Interviewer: What is the target, and where does the binder sit on it?

Designer: The target is protein S100-A10, a small helical protein of tetrapods. The site is a largely hydrophobic surface, rich in methionine and phenylalanine and bordered by polar residues. Every structure and binding effect we discuss is a computed prediction, with no experimental measurement behind it.

Interviewer: The target sequence is: MPSQMKHAMETMMFTFHKFAGDKGYLTKEDLRVLMEKEFPGTLENQKYPLAVDKIMKDLDQCRDGKVGFQSFFSLIAGLTISCNNYFVVHMKQKGK

The starting minibinder, 94 residues long, is: SYSSREYLDYLFGEMDAIIRSVERRGLRPLEAKHARAFLGASQKFADLADDPAGRRELHRLLRDARRAFRRRDQRALVRNMRRTLRVFIRLLNQ

Co-folded model of the target and the binder:
């Protein structure tokens, strides 16, 4: 039986690569699409579009419009803590 | 397309990069943010481990790492983060 821990780790990396693509970072639009597709409950509670802009400002410390993996990792860790099983349930449900 | 092993190697490499950054630069604001993310994500991964002994070991290491982080004990933090990563690697290579 596959490990849930392994699946969670792999899915996090897959999700970053899926939306970052070959360039290796997320733009504001990439982050918006990622949040809409992977974390829909969070967008529901935050008024569009200011929520994405605020998240981008928090993650884009160099103010160059680019979010690398270590900054994305911080976002996922925070969301995982706040939304207990969201990361695991969402990623497992996407196993199609 | 990436294999399961390629994704894990990338993740382990990024986790190691955080540890090395804390070791070299201490807990400046960026390193502290990344260390907090390391510990938070690791806790969630550890909660999903299905090996009871491994899960208990990870929980102990993360408890000690969080204590070191609160005290700003850089050496103890780096030691416990490194041990945590090694346990993840061990559990996922079996």
């Amino acid at each position: 039986m596959p490990s849930q821990m392994k699946h969670a780790m792999e899915t996090m990396m897959f999700t970053f690569h899926k939306f970052a693509g070959d360039k290796g970072y997320l733009t504001k639009e990439d982050l918006r699409v990622l949040m809409e597709k992977e974390f829909p409950g969070t967008l529901e509670n935050q008024k569009y579009p200011l929520a994405v802009d605020k998240i981008m400002k928090d993650l884009d410390q160099c103010r160059d419009g680019k979010v690398g993996f270590q900054s994305f990792f911080s976002l996922i860790a925070g969301l995982t803590i706040s939304c207990n099983n969201y990361f695991v349930v969402h990623m497992k449900q996407k196993g199609k | 397309s990436y294999s399961s092993r390629e994704y894990l190697d990338y993740l382990f490499g990024e986790m190691d990069a955080i540890i090395r950054s804390v070791e070299r630069r201490g807990l400046r604001p960026l390193e502290a943010k990344h260390a907090r993310a390391f510990l938070g994500a690791s806790q969630k991964f550890a909660d999903l481990a299905d090996d009871p002994a491994g899960r208990r070991e990870l929980h102990r290491l993360l408890r000690d790492a969080r204590r070191a982080f609160r005290r700003r004990d850089q050496r103890a933090l780096v030691r416990n983060m490194r041990r945590t990563l090694r346990v993840f690697i061990r559990l996922l290579n079996q």

How do they fit together?

Designer: The binder's first helix lies along the target's Met9, Met13 and Phe69. Its second runs past the target's Phe73 and Thr80 toward Met5, and its fourth also meets Met5 and Met9. Each mutant is compared with the parent sequence, meaning the best design up to that point.

Interviewer: What does K33Y, in the binder's second helix, do?

Designer: Predicted binding is about the same. Lys33 makes a hydrogen bond to the backbone of the target's Asp58, whereas tyrosine rests against the target's Ser74. The binder's Ala37 also loses contact with target Phe73. The gains and losses may cancel, and lysine stays.

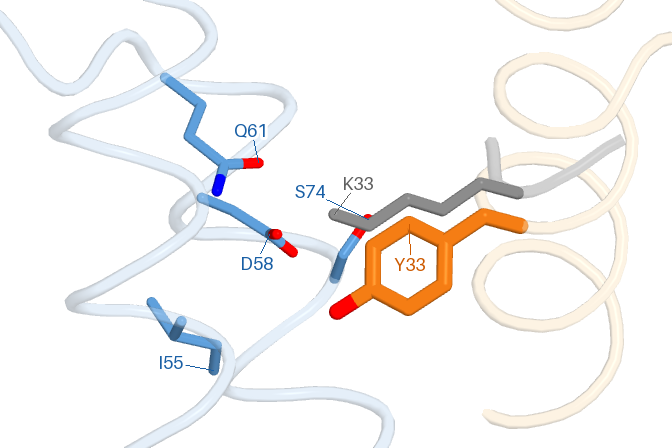
K33Y near target Asp58, Gln61 and Ser74, with the old side chain in gray, the new one in orange and target residues in blue. The close-ups each come from a single predicted structure, whose polar contacts are dashed; some don't hold up in repeat predictions, and the text doesn't count them.

Interviewer: And Y10F, in the first helix?

Designer: That mutant is predicted to bind worse. Tyr10 lies against the target's Met13 and His17. Phenylalanine lacks only the hydroxyl, but the mutant cannot be placed reliably on the target, so there are no new contacts to explain the drop.

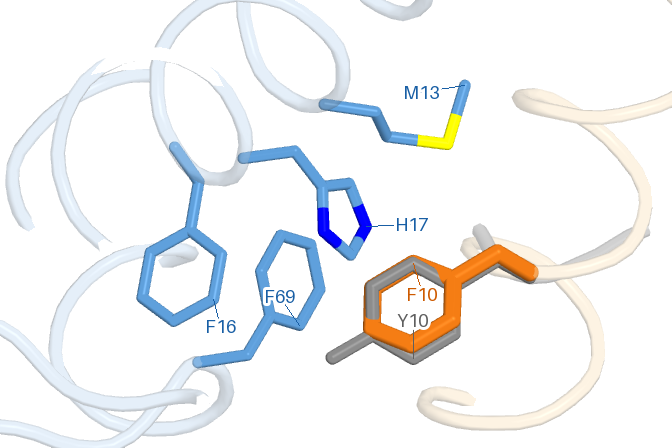
Y10F beside target Met13, Phe16, His17 and Phe69.

Interviewer: What about I18E, further along that helix?

Designer: It is predicted to bind worse. Ile18 touches the target's Phe73, and with glutamate the binding arrangement becomes uncertain. A charged group is probably a poor replacement for hydrocarbon beside that ring.

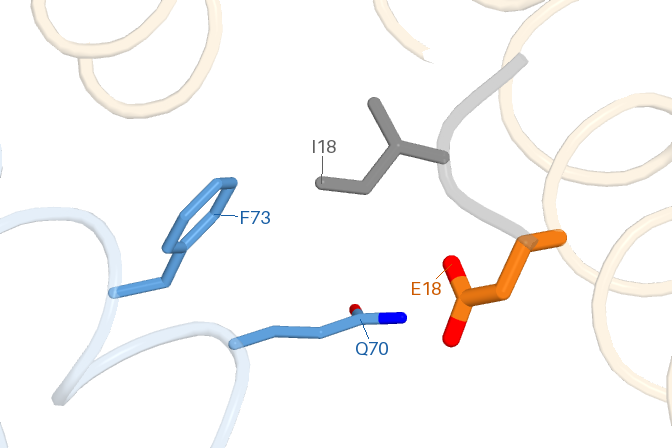
I18E laid onto the parent's pose, with target Gln70 and Phe73.

Interviewer: How does L92V, in the fourth helix, fare?

Designer: This mutant is predicted to bind better and becomes the parent sequence. Leu92 contacts the target's Met5, Lys6 and Met9, while the shorter valine keeps only Lys6. Elsewhere, the binder's Met15 gains contact with target Phe73. A smaller residue may let the helices settle differently, though the local contacts alone do not explain the gain.

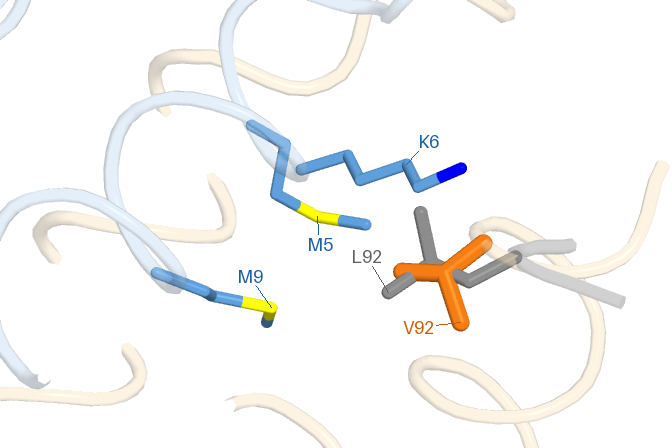
L92V with target Met5, Lys6 and Met9.

Interviewer: What happens with A49F, in the loop after the second helix?

Designer: It is predicted to bind far worse. Ala49 only grazes the target's Met5, and the mutant has no dependable modelled position. There may be no room for a ring here, since a light contact need not mean an empty pocket.

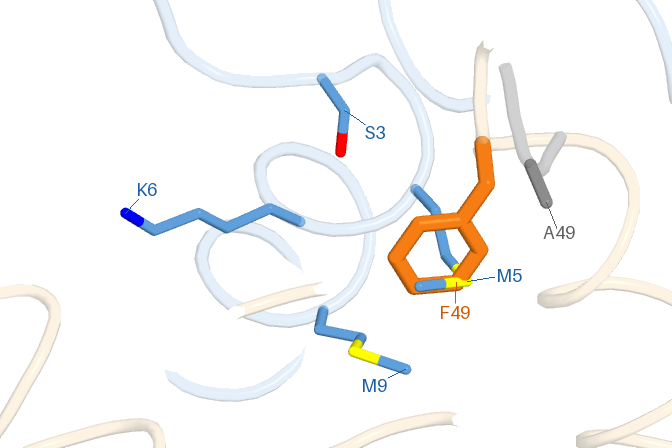
A49F superimposed on the parent's pose, near target Ser3, Met5, Lys6 and Met9.

Interviewer: Back in the second helix, what about K33R?

Designer: There is little change in predicted binding. Arginine keeps the positive charge but trades lysine's hydrogen bond to the target's Asp58 backbone for a hydrogen bond and packing with target Gln61. As with tyrosine, switching partners brings no clear advantage, so Lys33 remains.

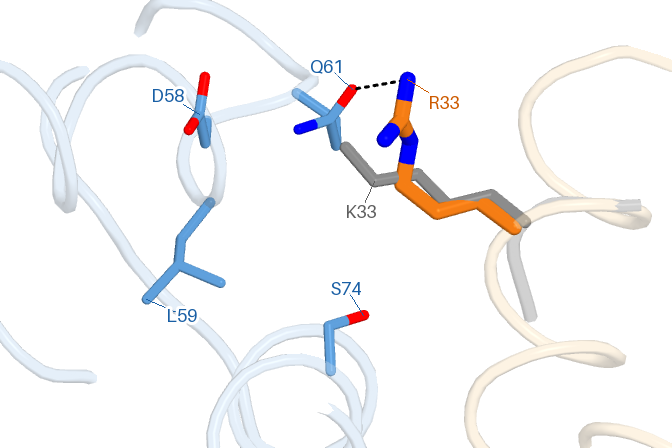
K33R among target Asp58, Leu59, Gln61 and Ser74.

Interviewer: And I18R, in the first helix?

Designer: With arginine, the design is predicted to bind worse. In the current parent, Ile18 touches the target's Gln70 and Phe73. Arginine hydrogen-bonds to Gln70 but leaves Phe73. The binder's Glu14 loses its own bond to Gln70, while its Met15 and Leu30 part from target Phe73 and Gln61, respectively. Both charges fare poorly here, which suggests that nonpolar contact with Phe73 matters.

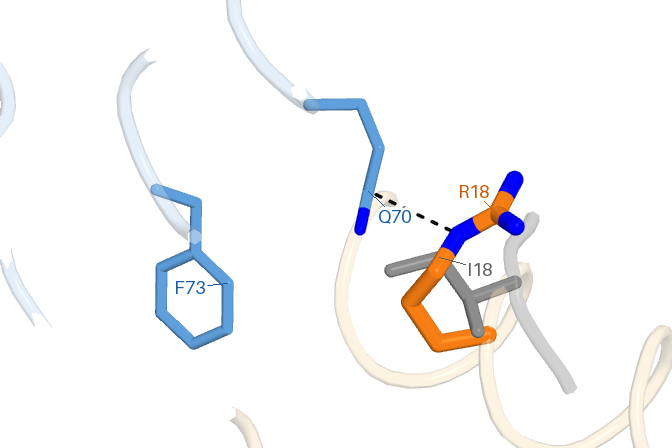
I18R next to target Gln70 and Phe73.

Interviewer: What does Y10M do in that same helix?

Designer: It is predicted to bind better, and the mutation is carried forward. Tyrosine in this parent and methionine in the mutant both lean on the target's Met13, so the contacts do not reveal why. Since phenylalanine fares worse, removing the hydroxyl is unlikely to be the reason. A flexible chain may simply fit more comfortably than a rigid ring.

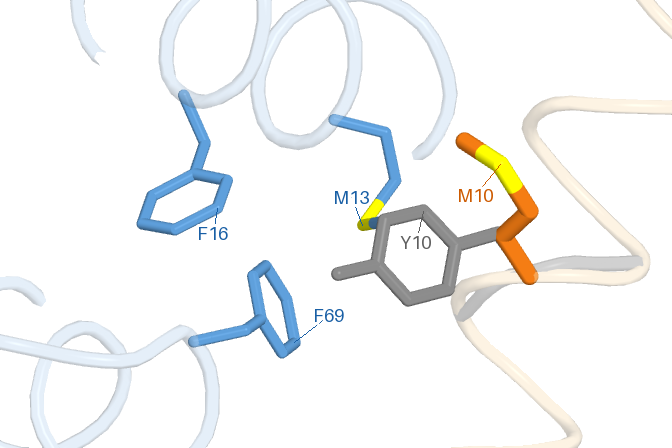
Y10M with target Met13, Phe16 and Phe69.

Interviewer: How about F45M, in the second helix?

Designer: That mutant is predicted to bind far worse. Phe45 nestles among the target's Met5, Ala8, Met9 and Met12, and methionine yields no trustworthy arrangement of the complex. Being hydrophobic is apparently not enough, and this patch may need the breadth of a ring.

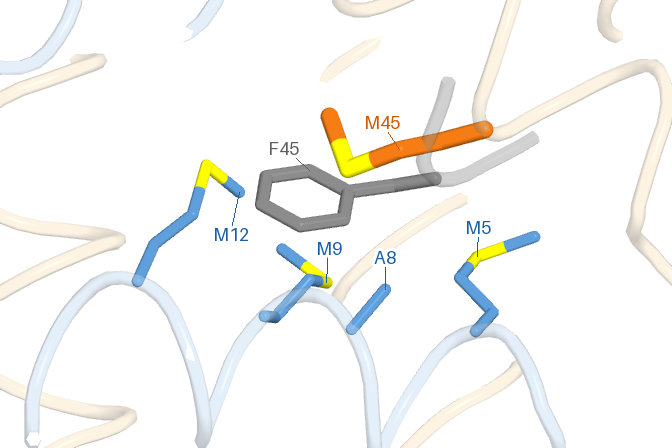
F45M amid target Met5, Ala8, Met9 and Met12.

Interviewer: What is the result for L11Y, in the first helix?

Designer: Much worse binding is predicted. Leu11 is surrounded by the target's Met9, Met13, Phe69 and Phe73. The mutant's placement is unresolved, but tyrosine would plausibly crowd this space and bury a hydroxyl without a partner.

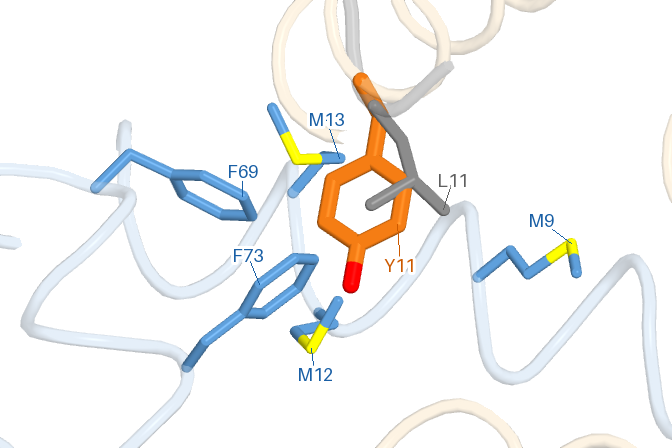
L11Y laid onto the parent's pose, among target Met9, Met12, Met13, Phe69 and Phe73.

Interviewer: And L91S, in the fourth helix?

Designer: It is predicted to bind about as well as the parent. Leu91 rests on the target's Met5, which serine scarcely reaches. The binder's Tyr7 picks up target His17, while its Leu30 and Leu48 lose target Gln61 and Val88. The leucine's contact seems dispensable, but the mutation is not kept.

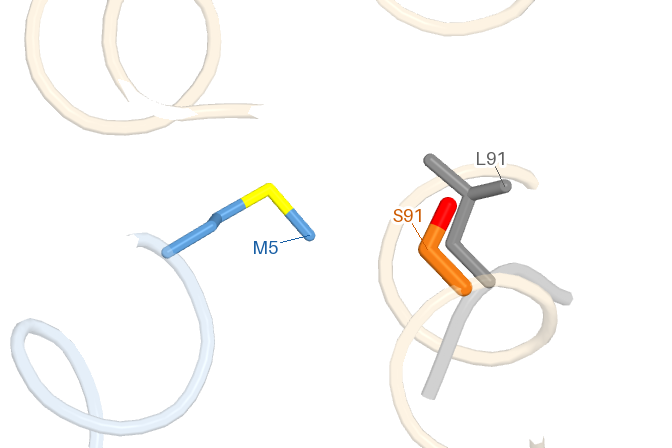
L91S beside target Met5.

Interviewer: What about F88D, a turn earlier?

Designer: This one is predicted to bind far worse. Phe88 covers the target's Met5 and Met9, and no reliable complex emerges with aspartate. A short, charged side chain is probably unable to replace a broad nonpolar face against those methionines.

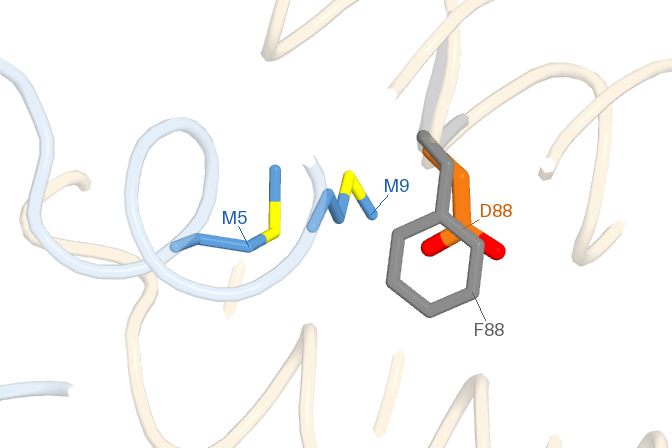
F88D overlaid on the parent's pose, with target Met5 and Met9.

Interviewer: How does E14F, in the first helix, turn out?

Designer: The mutant is predicted to bind much worse. Glu14 lies against the target's Phe69, and in earlier parents it hydrogen-bonds to target Gln70. With phenylalanine, the binder's position is uncertain. The ring may be too bulky, or this border of the site may need a polar tip.

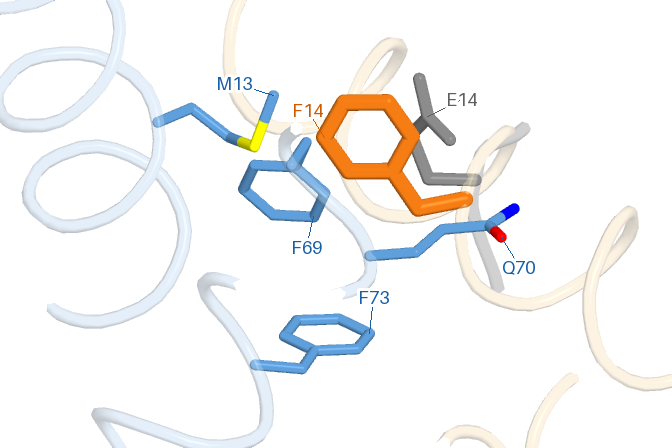
E14F laid onto the parent's pose, near target Met13, Phe69, Gln70 and Phe73.

Interviewer: Returning to the fourth helix, what does F88M do?

Designer: It is predicted to bind far worse. Where Phe88 meets the target's Met5 and Met9, methionine gives no convincing fit. Because methionine is uncharged, aspartate's charge cannot be the whole story at this position. Loss of the ring is the likelier common cause.

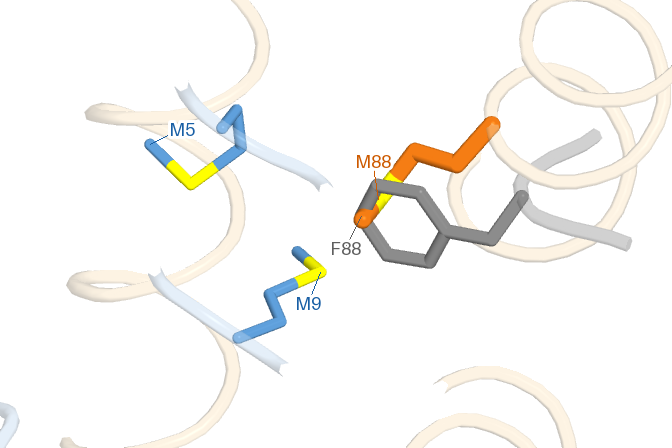
F88M with target Met5 and Met9.

Interviewer: And F45R, in the second helix?

Designer: Predicted binding is far worse. The mutation removes the ring from the target's Met5, Ala8, Met9 and Met12, and leaves the complex poorly defined. Burying a charge there would be costly, but together with F45M, the result points to a need for phenylalanine's shape.

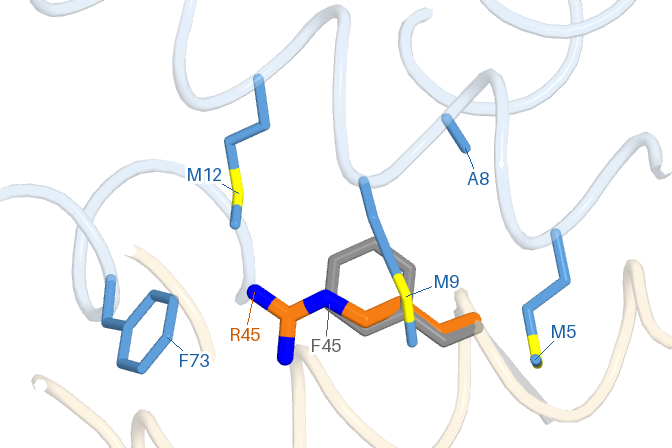
F45R superimposed on the parent's pose, among target Met5, Ala8, Met9 and Met12.

Interviewer: What comes of Y7L, early in the first helix?

Designer: Binding is predicted to be essentially unchanged. Tyr7 contacts the target's Met13 and Phe14, and leucine keeps both while adding target Glu10. Meanwhile, the binder's Met10 loses target Met13, and its Leu48 loses target Val88. An aliphatic chain appears adequate here, though the parent retains tyrosine.

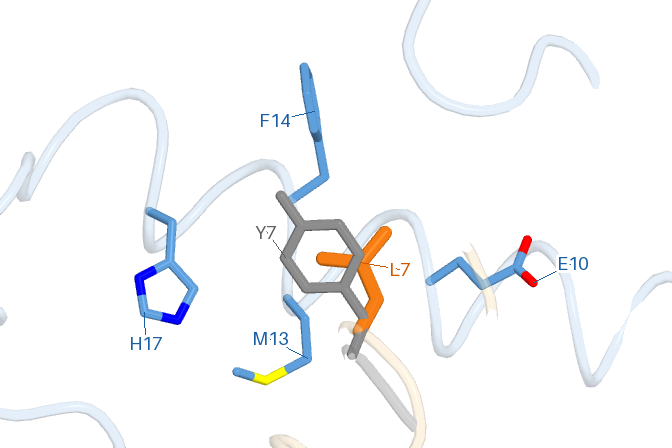
Y7L alongside target Glu10, Met13, Phe14 and His17.

Interviewer: What about G40V, in the second helix?

Designer: The valine mutant is predicted to bind better and becomes the parent sequence. Gly40 hardly reaches the target's Ala77, whereas valine packs against it. The gain comes even though the binder's Leu11 and Met15 lose contact with target Phe73. Valine probably fills space beside the small alanine, and replacing glycine may also steady the helix.

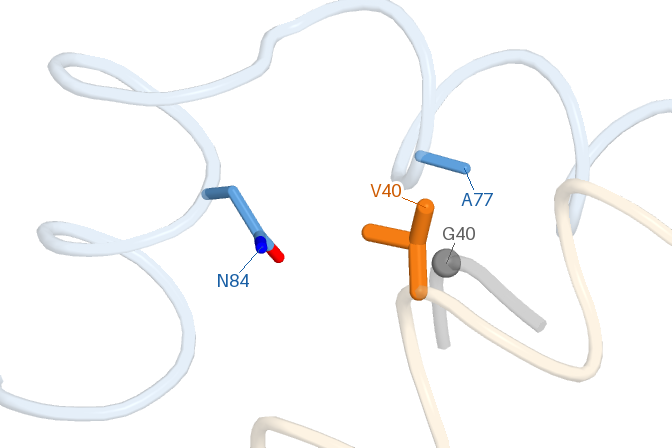
G40V near target Ala77 and Asn84.

Interviewer: And A41I, at the neighboring position?

Designer: It is predicted to bind better, so it is kept. Ala41 touches only the target's Phe73. Isoleucine holds that contact and extends to the target's Met12, Ile76, Ala77 and Phe87. The larger, branched side chain seems to occupy a hydrophobic pocket that alanine leaves mostly empty.

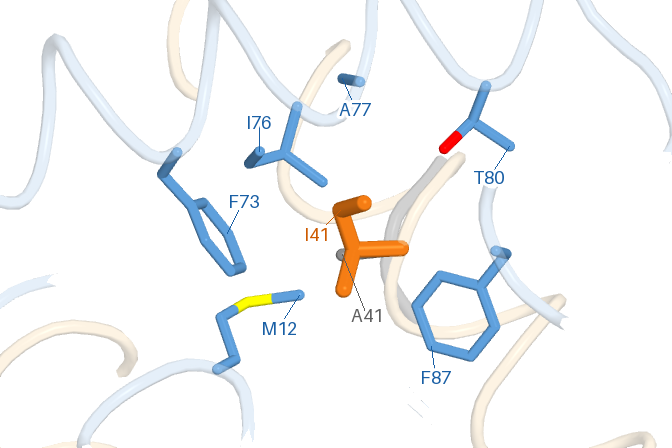
A41I among target Met12, Phe73, Ile76, Ala77 and Phe87.

Interviewer: How does L48M, at the end of that helix, compare?

Designer: Predicted binding stays about level. Leu48 contacts the target's Gln4 and Met5, and methionine additionally reaches target Ala8, Val88 and Lys92. The wider reach brings no clear benefit, perhaps because it is offset by the cost of holding a flexible chain still. Leucine stays.

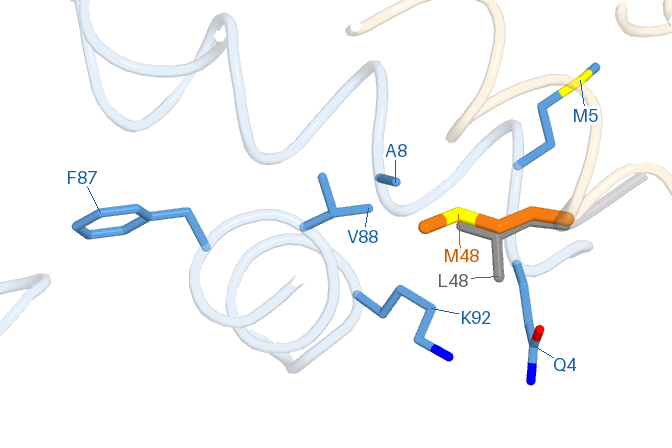
L48M with target Gln4, Met5, Ala8, Val88 and Lys92.

Interviewer: Which design is best overall?

Designer: The one carrying Y10M, G40V, A41I and L92V. It is predicted to bind far better than the starting design, and its interface is modelled with confidence.

Its sequence is: SYSSREYLDMLFGEMDAIIRSVERRGLRPLEAKHARAFLVISQKFADLADDPAGRRELHRLLRDARRAFRRRDQRALVRNMRRTLRVFIRLVNQ

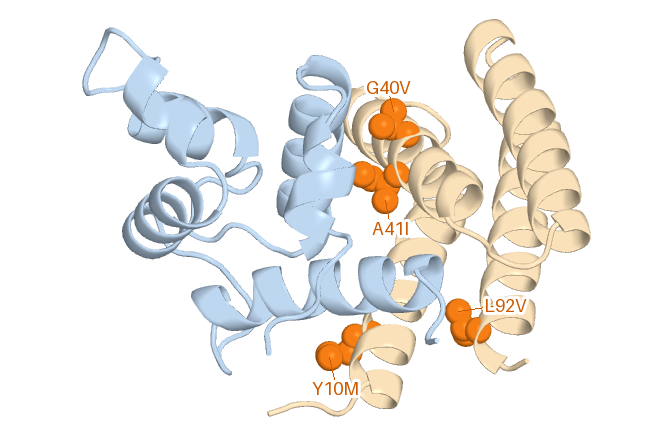
The whole final complex, with the target in pale blue, the binder in pale orange and side chains that differ from the start as orange spheres.

Interviewer: So what does this target want from a binder?

Designer: The predictions favor a closely fitted hydrophobic core. On the binder, that means phenylalanine at 45 and 88 against the target's Met5 and Met9, leucine at 11 beside the target's Met13 and Phe69, and a nonpolar residue such as isoleucine at 18 against the target's Phe73. They also favor branched hydrophobic side chains at binder positions 40 and 41, with valine over the target's Ala77 and isoleucine reaching toward its Met12, Ile76 and Phe87.

Around that core, the predictions prefer flexible methionine at binder position 10, the smaller valine at 92, and glutamate over phenylalanine at 14, where it hydrogen-bonds to the target's Gln70 in the final design. Binder positions 7, 33, 48 and 91 tolerate the substitutions tried, and extra contacts there do not by themselves improve predicted binding. The changes to avoid in the binder are a charge at 18, phenylalanine at 10, bulky rings at 11, 14 or 49, and loss of the rings at 45 and 88, even to a residue as hydrophobic as methionine.